# Design review: a minibinder against a bacterial HMA domain-containing protein

Target, a bacterial HMA domain-containing protein: MKTNDKTLKFKTNINCSGCVEKVTPFLNDANGICHWDVDTANKDKILSVHSEGITEEEVIQKVQDAGFKIELLTQ

Starting binder, 70 residues: SEEEEDEIIERIVEEAVKEVDDFETLLKLARRRVKERINNGKELPEELKLKVIKASQRIYKKYKRAKAQS

Modelled complex:
């Protein structure tokens, strides 16, 4: 499946396996995500979301609902 | 090696996803099996915990998509 979707990138404070586990059900319940990943090795804990319809604001809301900080990473 | 660990984890998760009905159950099963296969039954270090969670999420979504297409 090639992407005509956008890759959305965010700076977060999701920094450990327990944090990733906590946020997973919130992102799993979201519509419009092809896949996602958190680079906890990165200093900024970059969340990458391959969107098939979810907006930046929706991703932000889902991560905040899980109890984590997040901001859109602009290029 | 770490590449071999990644392949073992993916295989474990791919088998487990067929045995369960939801993500939480998948994650519990996958963590138990990885702990037994790779870490001699000992609690997984943080890096392996992350690998299991990430593989479980990726494979769960792939499996659900494939199931919807068949």
């Amino acid at each position: 499946m090639k992407t005509n979707d956008k890759t959305l990138k965010f700076k977060t404070n999701i920094n450990c396996s327990g944090c990733v586990e906590k946020v997973t059900p919130f992102l799993n319940d979201a519509n419009g995500i092809c896949h996602w990943d958190v680079d906890t090795a990165n200093k900024d804990k970059i969340l990458s979301v391959h969107s098939e319809g979810i907006t930046e604001e929706e991703v932000i809301q889902k991560v905040q609902d899980a109890g984590f900080k997040i901001e859109l990473l602009t290029q | 090696s770490e590449e071999e660990e990644d392949e073992i984890i993916e295989r474990i998760v791919e088998e487990a996803v067929k045995e369960v009905d939801d993500f939480e159950t998948l994650l519990k099963l996958a963590r138990r099996r990885v702990k037994e296969r790779i870490n001699n039954g000992k609690e997984l270090p943080e890096e392996l915990k992350l690998k299991v969670i990430k593989a479980s999420q990726r494979i769960y979504k792939k499996y659900k998509r494939a199931k919807a297409q068949s």

The site spanned a target helix carrying S17, V20, E21, T24 and N28, and the neighbouring loop and strand residues from I33 to T40. The starting binder met it with F23, L27 and R31 from helix 2, and with E46, K49, L50, I53, K54, Q57 and K61 from helix 3.

Nothing was measured at the bench; all structures and effects on binding are computed predictions. Each design was made from, and compared with, the best sequence up to that point, called the parent sequence. Substitutions always refer to the binder.

## Design 1: K54→Y

Binder K54, on helix 3, formed a salt bridge with target D37 and a hydrogen bond to the backbone of target V38. Against the target, the K54→Y form was predicted to perform on a par with the parent sequence, and it was not kept.

Tyrosine retained the backbone bond and lay against target V20 and D37. The salt bridge therefore seemed replaceable.

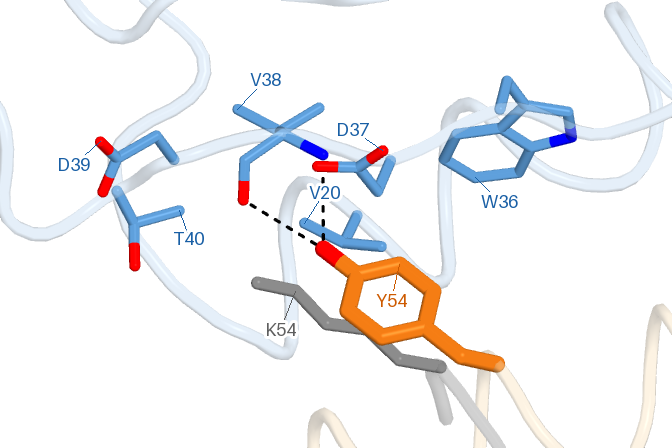
K54→Y, with the old side chain in gray, the new one in orange, and target V20 and W36 through T40 in blue. Only one of the repeated predictions is pictured each time, with dashes for its possible hydrogen bonds; a bond that most other predictions lack is treated as absent in the text.

## Design 2: F23→N, R31→K, R65→M

On binder helix 2, F23 rested on target T24 and R31 paired with target E21, while R65 on helix 3 had no stable partner. Predicted binding held steady, and the parent sequence stayed.

N23 only grazed T24, K31 preserved the salt bridge, and M65 made no lasting contact. Binder Q57 gained a hydrogen bond to the backbone of target W36. Small losses and gains may have cancelled.

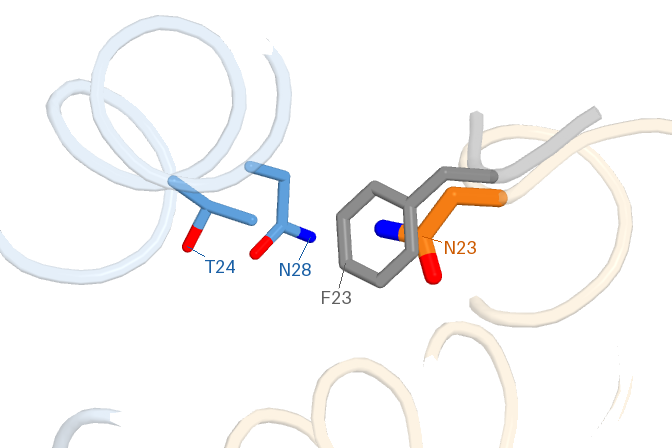
F23→N beside target T24 and N28.

## Design 3: F23→Y

This substitution added a hydroxyl to the binder ring that leaned on target T24. The prediction suggested that it might render the binder less potent than the parent sequence, and it was dropped.

The complex could not be modelled with confidence, so no contacts explain why so small an addition was costly.

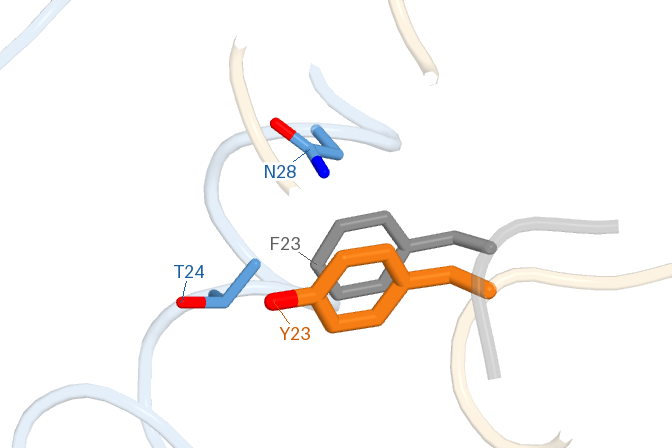
F23→Y beside target T24 and N28.

## Design 4: F23→K, K49→M, I53→M

Binder F23 touched target T24. On helix 3, K49 touched target S17, and I53 sat against target S17, V20 and E21. With these substitutions, the modelled binder appeared to hold the target less tightly, and none was retained.

No reliable binding arrangement emerged. Three residues facing the same target helix had changed together, so the loss could not be assigned to one.

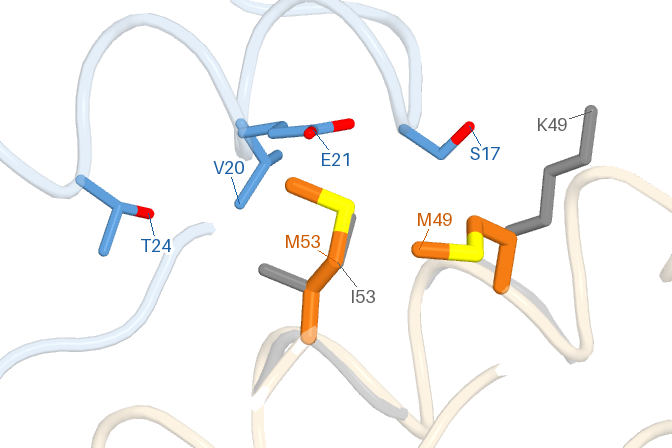
I53→M and K49→M, laid onto the parent sequence's pose, with target S17, V20, E21 and T24.

## Design 5: L50→F

Binder L50, on helix 3, nestled against target S17 and V20. The L50→F form was predicted to perform worse than the parent sequence, so leucine stayed.

The variant's placement on the target was uncertain. One possibility is that the space suited to leucine could not accommodate a larger, rigid ring.

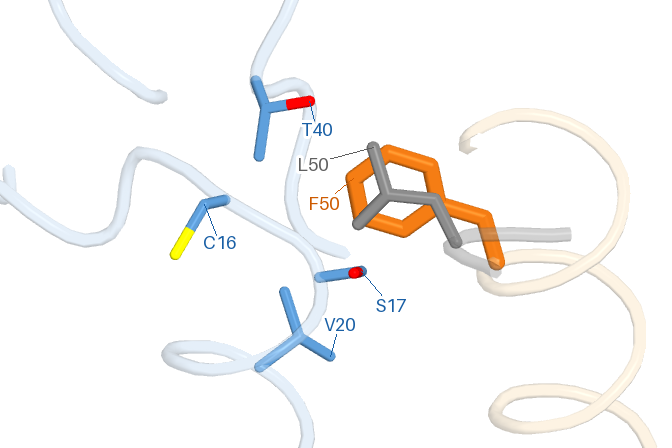
L50→F among target C16, S17, V20 and T40.

## Design 6: I53→V

Binder I53 lay in the middle of the interface, against target S17, V20 and E21. With valine there, computed binding improved greatly, and this design became the parent sequence.

Valine reached the same residues with one carbon fewer. Further along helix 3, Q57 gained hydrogen bonds to the backbone and side chain of target W36, and K61 settled against target I33. The smaller side chain probably let the helix seat more closely while preserving hydrophobic contact.

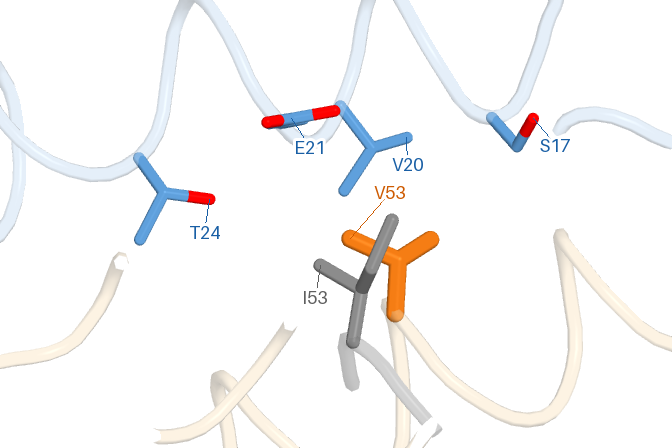
I53→V facing target S17, V20, E21 and T24.

## Design 7: D22→S, K49→D, Q57→S

Binder D22 sat in a loop without a stable target contact. On helix 3, K49 now only brushed target S17, while Q57 lay against target W36 and hydrogen-bonded to it. The substitutions were predicted to render the binder more potent, and all three passed into the new parent sequence.

D49 touched S17 and formed a hydrogen bond with it. S57 contacted target T24 and W36, hydrogen-bonding to T24 and, through its own backbone, to target N28. S22 remained unengaged. Elsewhere, binder E46 reached target C16, K54 recovered its salt bridge with target D37, and K61 met target N28. Short polar side chains plausibly suited the hydroxyls on the target helix, although no substitution was isolated.

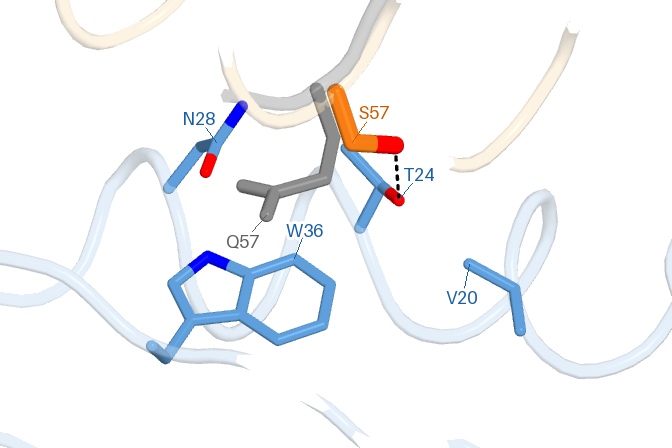
Q57→S with target V20, T24, N28 and W36.

## Design 8: F23→Y, K54→L, K61→I

Binder F23 rested on target T24, and K54 bonded to target D37 and the V38 backbone. K61, late in helix 3, touched target N28 and I33 and hydrogen-bonded to the I33 backbone. With the substitutions, the modelled binder appeared to bind far less tightly, and they were discarded.

Y23 still met T24, but L54 touched only target V20 and I61 only N28. A salt bridge between binder R65 and target E52 also vanished. Aliphatic side chains cannot donate hydrogen bonds, which likely contributed, though F23→Y had also been unfavorable alone.

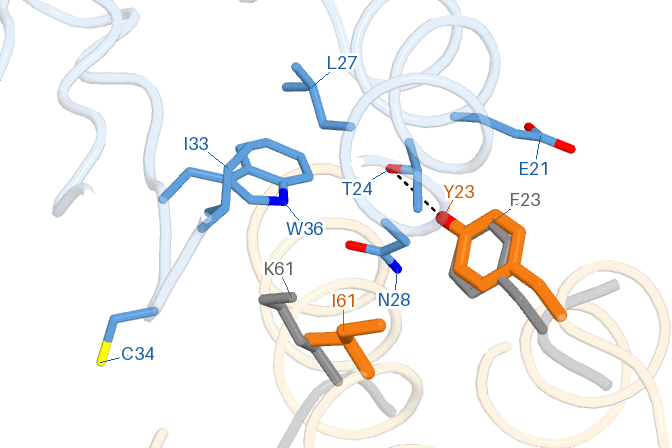
K61→I and F23→Y near target E21, T24, N28, I33 and W36.

## Design 9: D49→K, V53→I, S57→Q

These substitutions restored three starting residues on helix 3. Binder D49 had bonded to target S17, V53 had contacted target V20 and E21, and S57 had engaged target T24, N28 and W36. The restored form was predicted to perform far worse than the parent sequence, which stayed in place.

K49 scarcely reached S17, and Q57 touched T24 and W36 without the hydrogen bonds of serine. I53 contacted S17, V20 and E21, and binder L50 gained V20. Toward the ends of the interface, however, binder E46 lost its packing with target C16, as did K61 with target N28 and I33. This fitted the idea that bulk in the middle held the helix away.

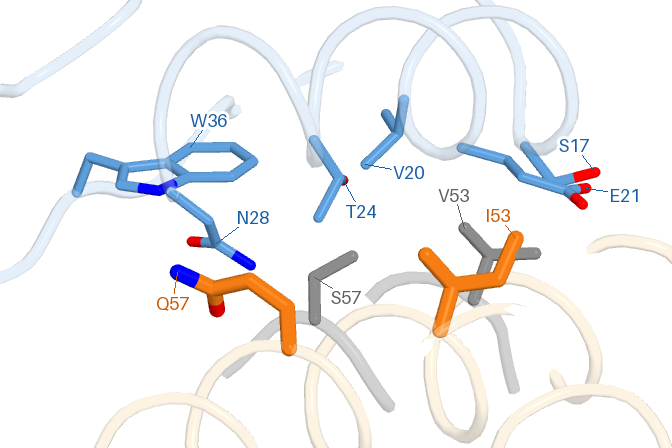
S57→Q and V53→I opposite target S17, V20, E21, T24, N28 and W36.

## Design 10: K54→Q

Binder K54 paired with target D37 and donated a hydrogen bond to the target V38 backbone. With glutamine, predicted binding held steady versus the parent sequence, and lysine was retained.

The neutral amide gave up the salt bridge but kept the backbone bond. As with tyrosine, that bond seemed to matter more than charge.

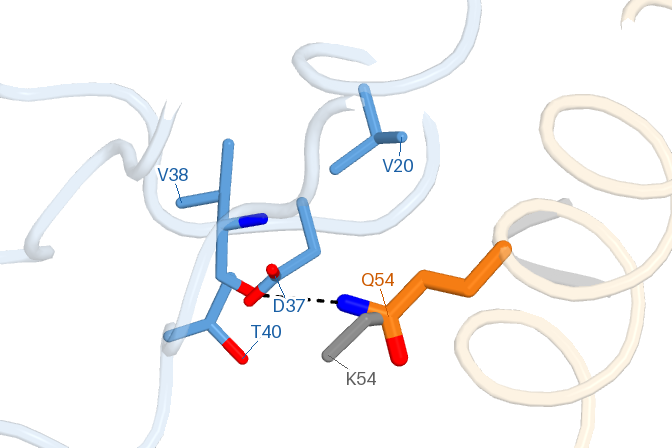
K54→Q beside target V20, D37, V38 and T40.

## Design 11: E19→M

Binder E19, on helix 1, had no persistent contact with the target. E19→M was predicted to leave the binder about equally potent, and it was not adopted.

Methionine found no partner either, as might be expected for a position outside the binding face.

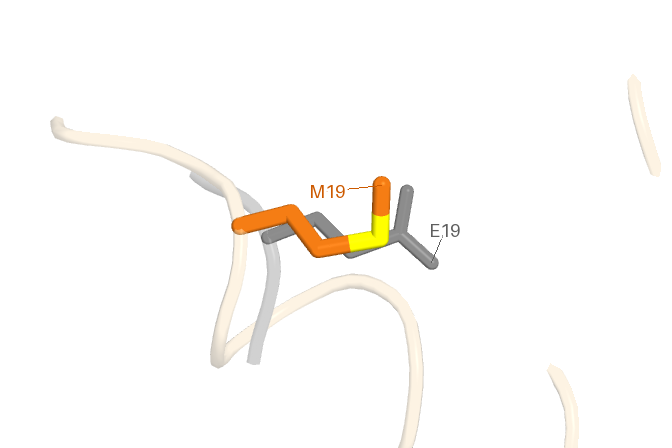
E19→M, with no target residue near enough to be drawn.

## Design 12: E46→T

Binder E46, early in helix 3, touched target C16 and hydrogen-bonded to both the backbone and side chain of target S17. With E46→T, the modelled binder appeared to bind less tightly, so glutamate stayed.

Threonine made no lasting contact. It was probably too short to reach the start of the target helix, where a carboxylate is well suited to accept a bond from an exposed backbone amide.

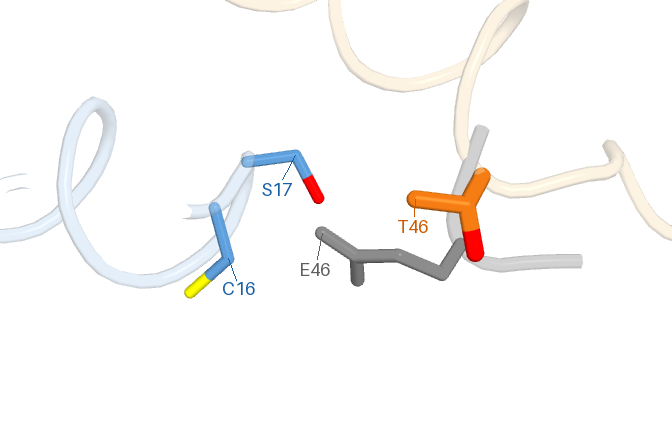
E46→T next to target C16 and S17.

## Design 13: L50→R

In this parent sequence, binder L50 lay against target S17 and T40. The L50→R form was predicted to perform far worse and was set aside.

No dependable model of the complex resulted. Taken with the phenylalanine variant, this suggested a confined space, where arginine may have added the cost of burying a charge to that of its size.

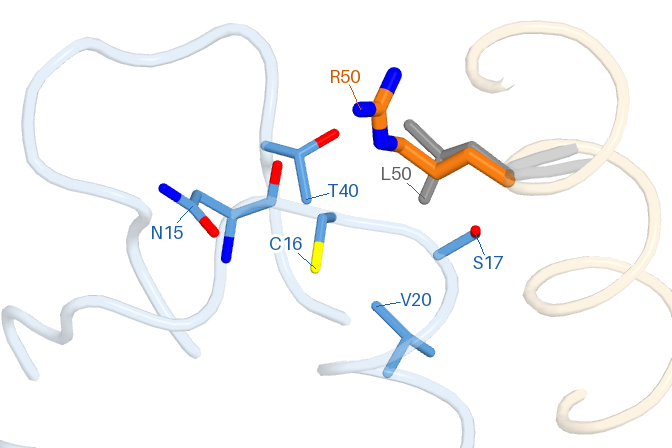
L50→R, laid onto the parent sequence's pose, with target N15, C16, S17, V20 and T40.

## Design 14: K61→Q

Binder K61 ran alongside target N28 and I33 and bonded to the I33 backbone. With glutamine, computed binding deteriorated, and the parent sequence stood.

Q61 kept the backbone bond and the N28 contact but no longer packed against I33, and binder E46 lost touch with target C16. The hydrogen bond alone seemed insufficient here, perhaps because lysine's longer hydrocarbon stem supplied useful packing.

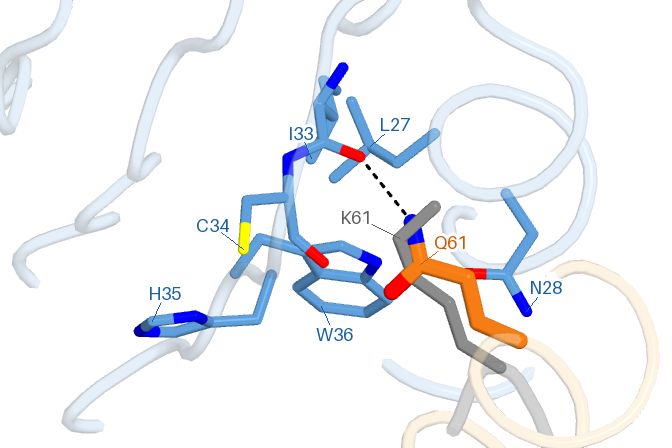
K61→Q near target L27, N28 and I33 through W36.

## Design 15: K54→T

Threonine replaced the binder lysine that linked helix 3 to target D37 and the V38 backbone. The prediction suggested that this might render the binder less potent, and it was not carried forward.

T54 lost both interactions and only skimmed target V20. Tyrosine and glutamine had kept the backbone bond at no evident cost, so the position probably needed a donor long enough to reach the strand.

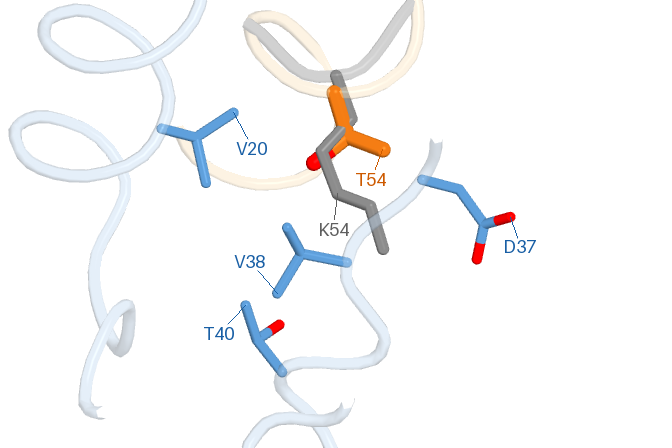
K54→T beside target V20, D37, V38 and T40.

## Design 16: E2→P, F23→W, Y60→N

Binder E2, on helix 1, had no stable target contact, F23 rested on target T24, and Y60 on helix 3 just brushed target N28. With these substitutions, the modelled binder appeared to bind more tightly, and it became the parent sequence.

W23 spread across target E21, T24 and P25 and hydrogen-bonded to the E21 backbone. P2 and N60 had no lasting partners, and binder S57 lost contact with target W36. The indole, with a broad face and an NH placed differently from tyrosine's hydroxyl, offered a plausible explanation, but it was never tested alone.

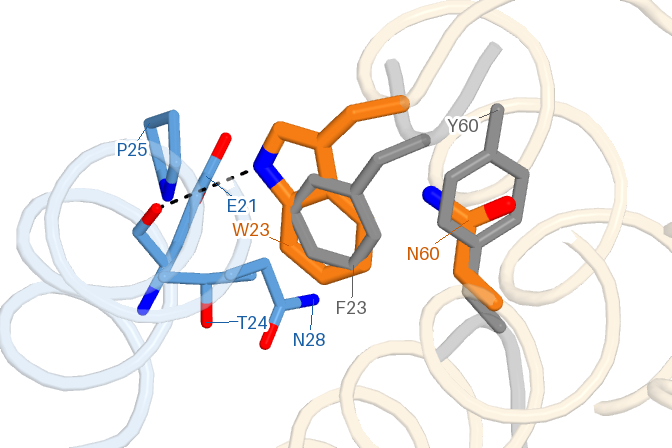
F23→W and Y60→N with target E21, T24, P25 and N28.

## Design 17: L27→F, R31→N, D49→P

On binder helix 2, L27 leaned on target E21 and R31 formed a salt bridge with it, while D49 on helix 3 bonded to target S17. The substituted form was predicted to perform far worse than the parent sequence and was rejected.

F27 still touched E21, but N31 lost the salt bridge and P49 hardly reached S17, although binder V53 gained contact with that serine. The lost polar interactions, and perhaps helix strain from proline, could explain the drop, but their shares were not separable.

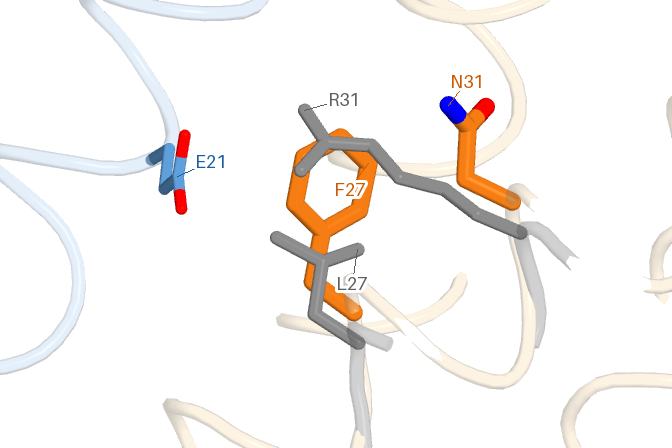
L27→F and R31→N beside target E21.

## The resulting binder

Design 16 was the best overall, with this sequence: SPEEEDEIIERIVEEAVKEVDSWETLLKLARRRVKERINNGKELPEELDLKVVKASSRINKKYKRAKAQS

It carried E2→P, D22→S, F23→W, K49→D, I53→V, Q57→S and Y60→N. Its interface was modelled with confidence, and its predicted binding was far better than that of the starting binder.

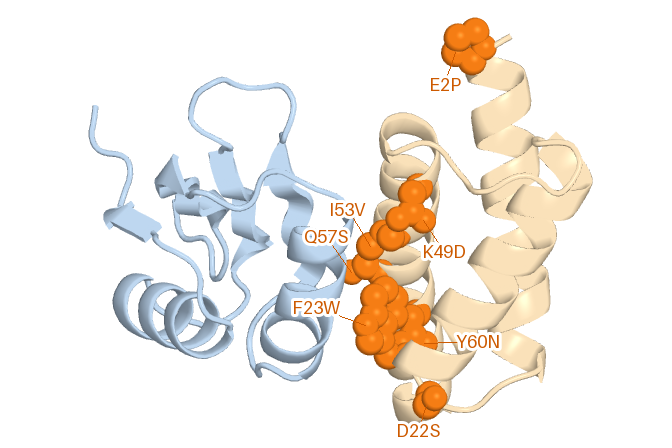
The whole final complex, with the target in pale blue, the binder in pale orange and side chains that differ from the start as orange spheres.

## What this target wants from a binder

The predictions favored compact side chains where binder helix 3 crossed the target helix. Valine at 53 had the clearest support, giving a large gain on its own. Aspartate at 49 and serine at 57 bonded to target S17 and T24, though they were only introduced together. Leucine at 50 was preferred to both phenylalanine and arginine.

Around that centre, the predictions favored long side chains able to reach the target backbone: glutamate at 46 for S17, a donor such as lysine, glutamine or tyrosine at 54 for V38, and lysine at 61 for I33. Binder R65 also reached the I33 backbone and target E52, although its contribution was not isolated. On helix 2, the favored arrangement had tryptophan at 23, with leucine at 27 and a positive charge at 31 facing target E21, all on evidence from combined substitutions.

The changes to avoid, by these predictions, were added bulk at binder positions 50 and 53, short side chains at 46 and 54, glutamine at 61 and tyrosine at 23. Purely hydrophobic residues at 54 and 61, proline at 49 and loss of the charge at 31 also warranted caution, since each appeared in a combination that sharply weakened predicted binding.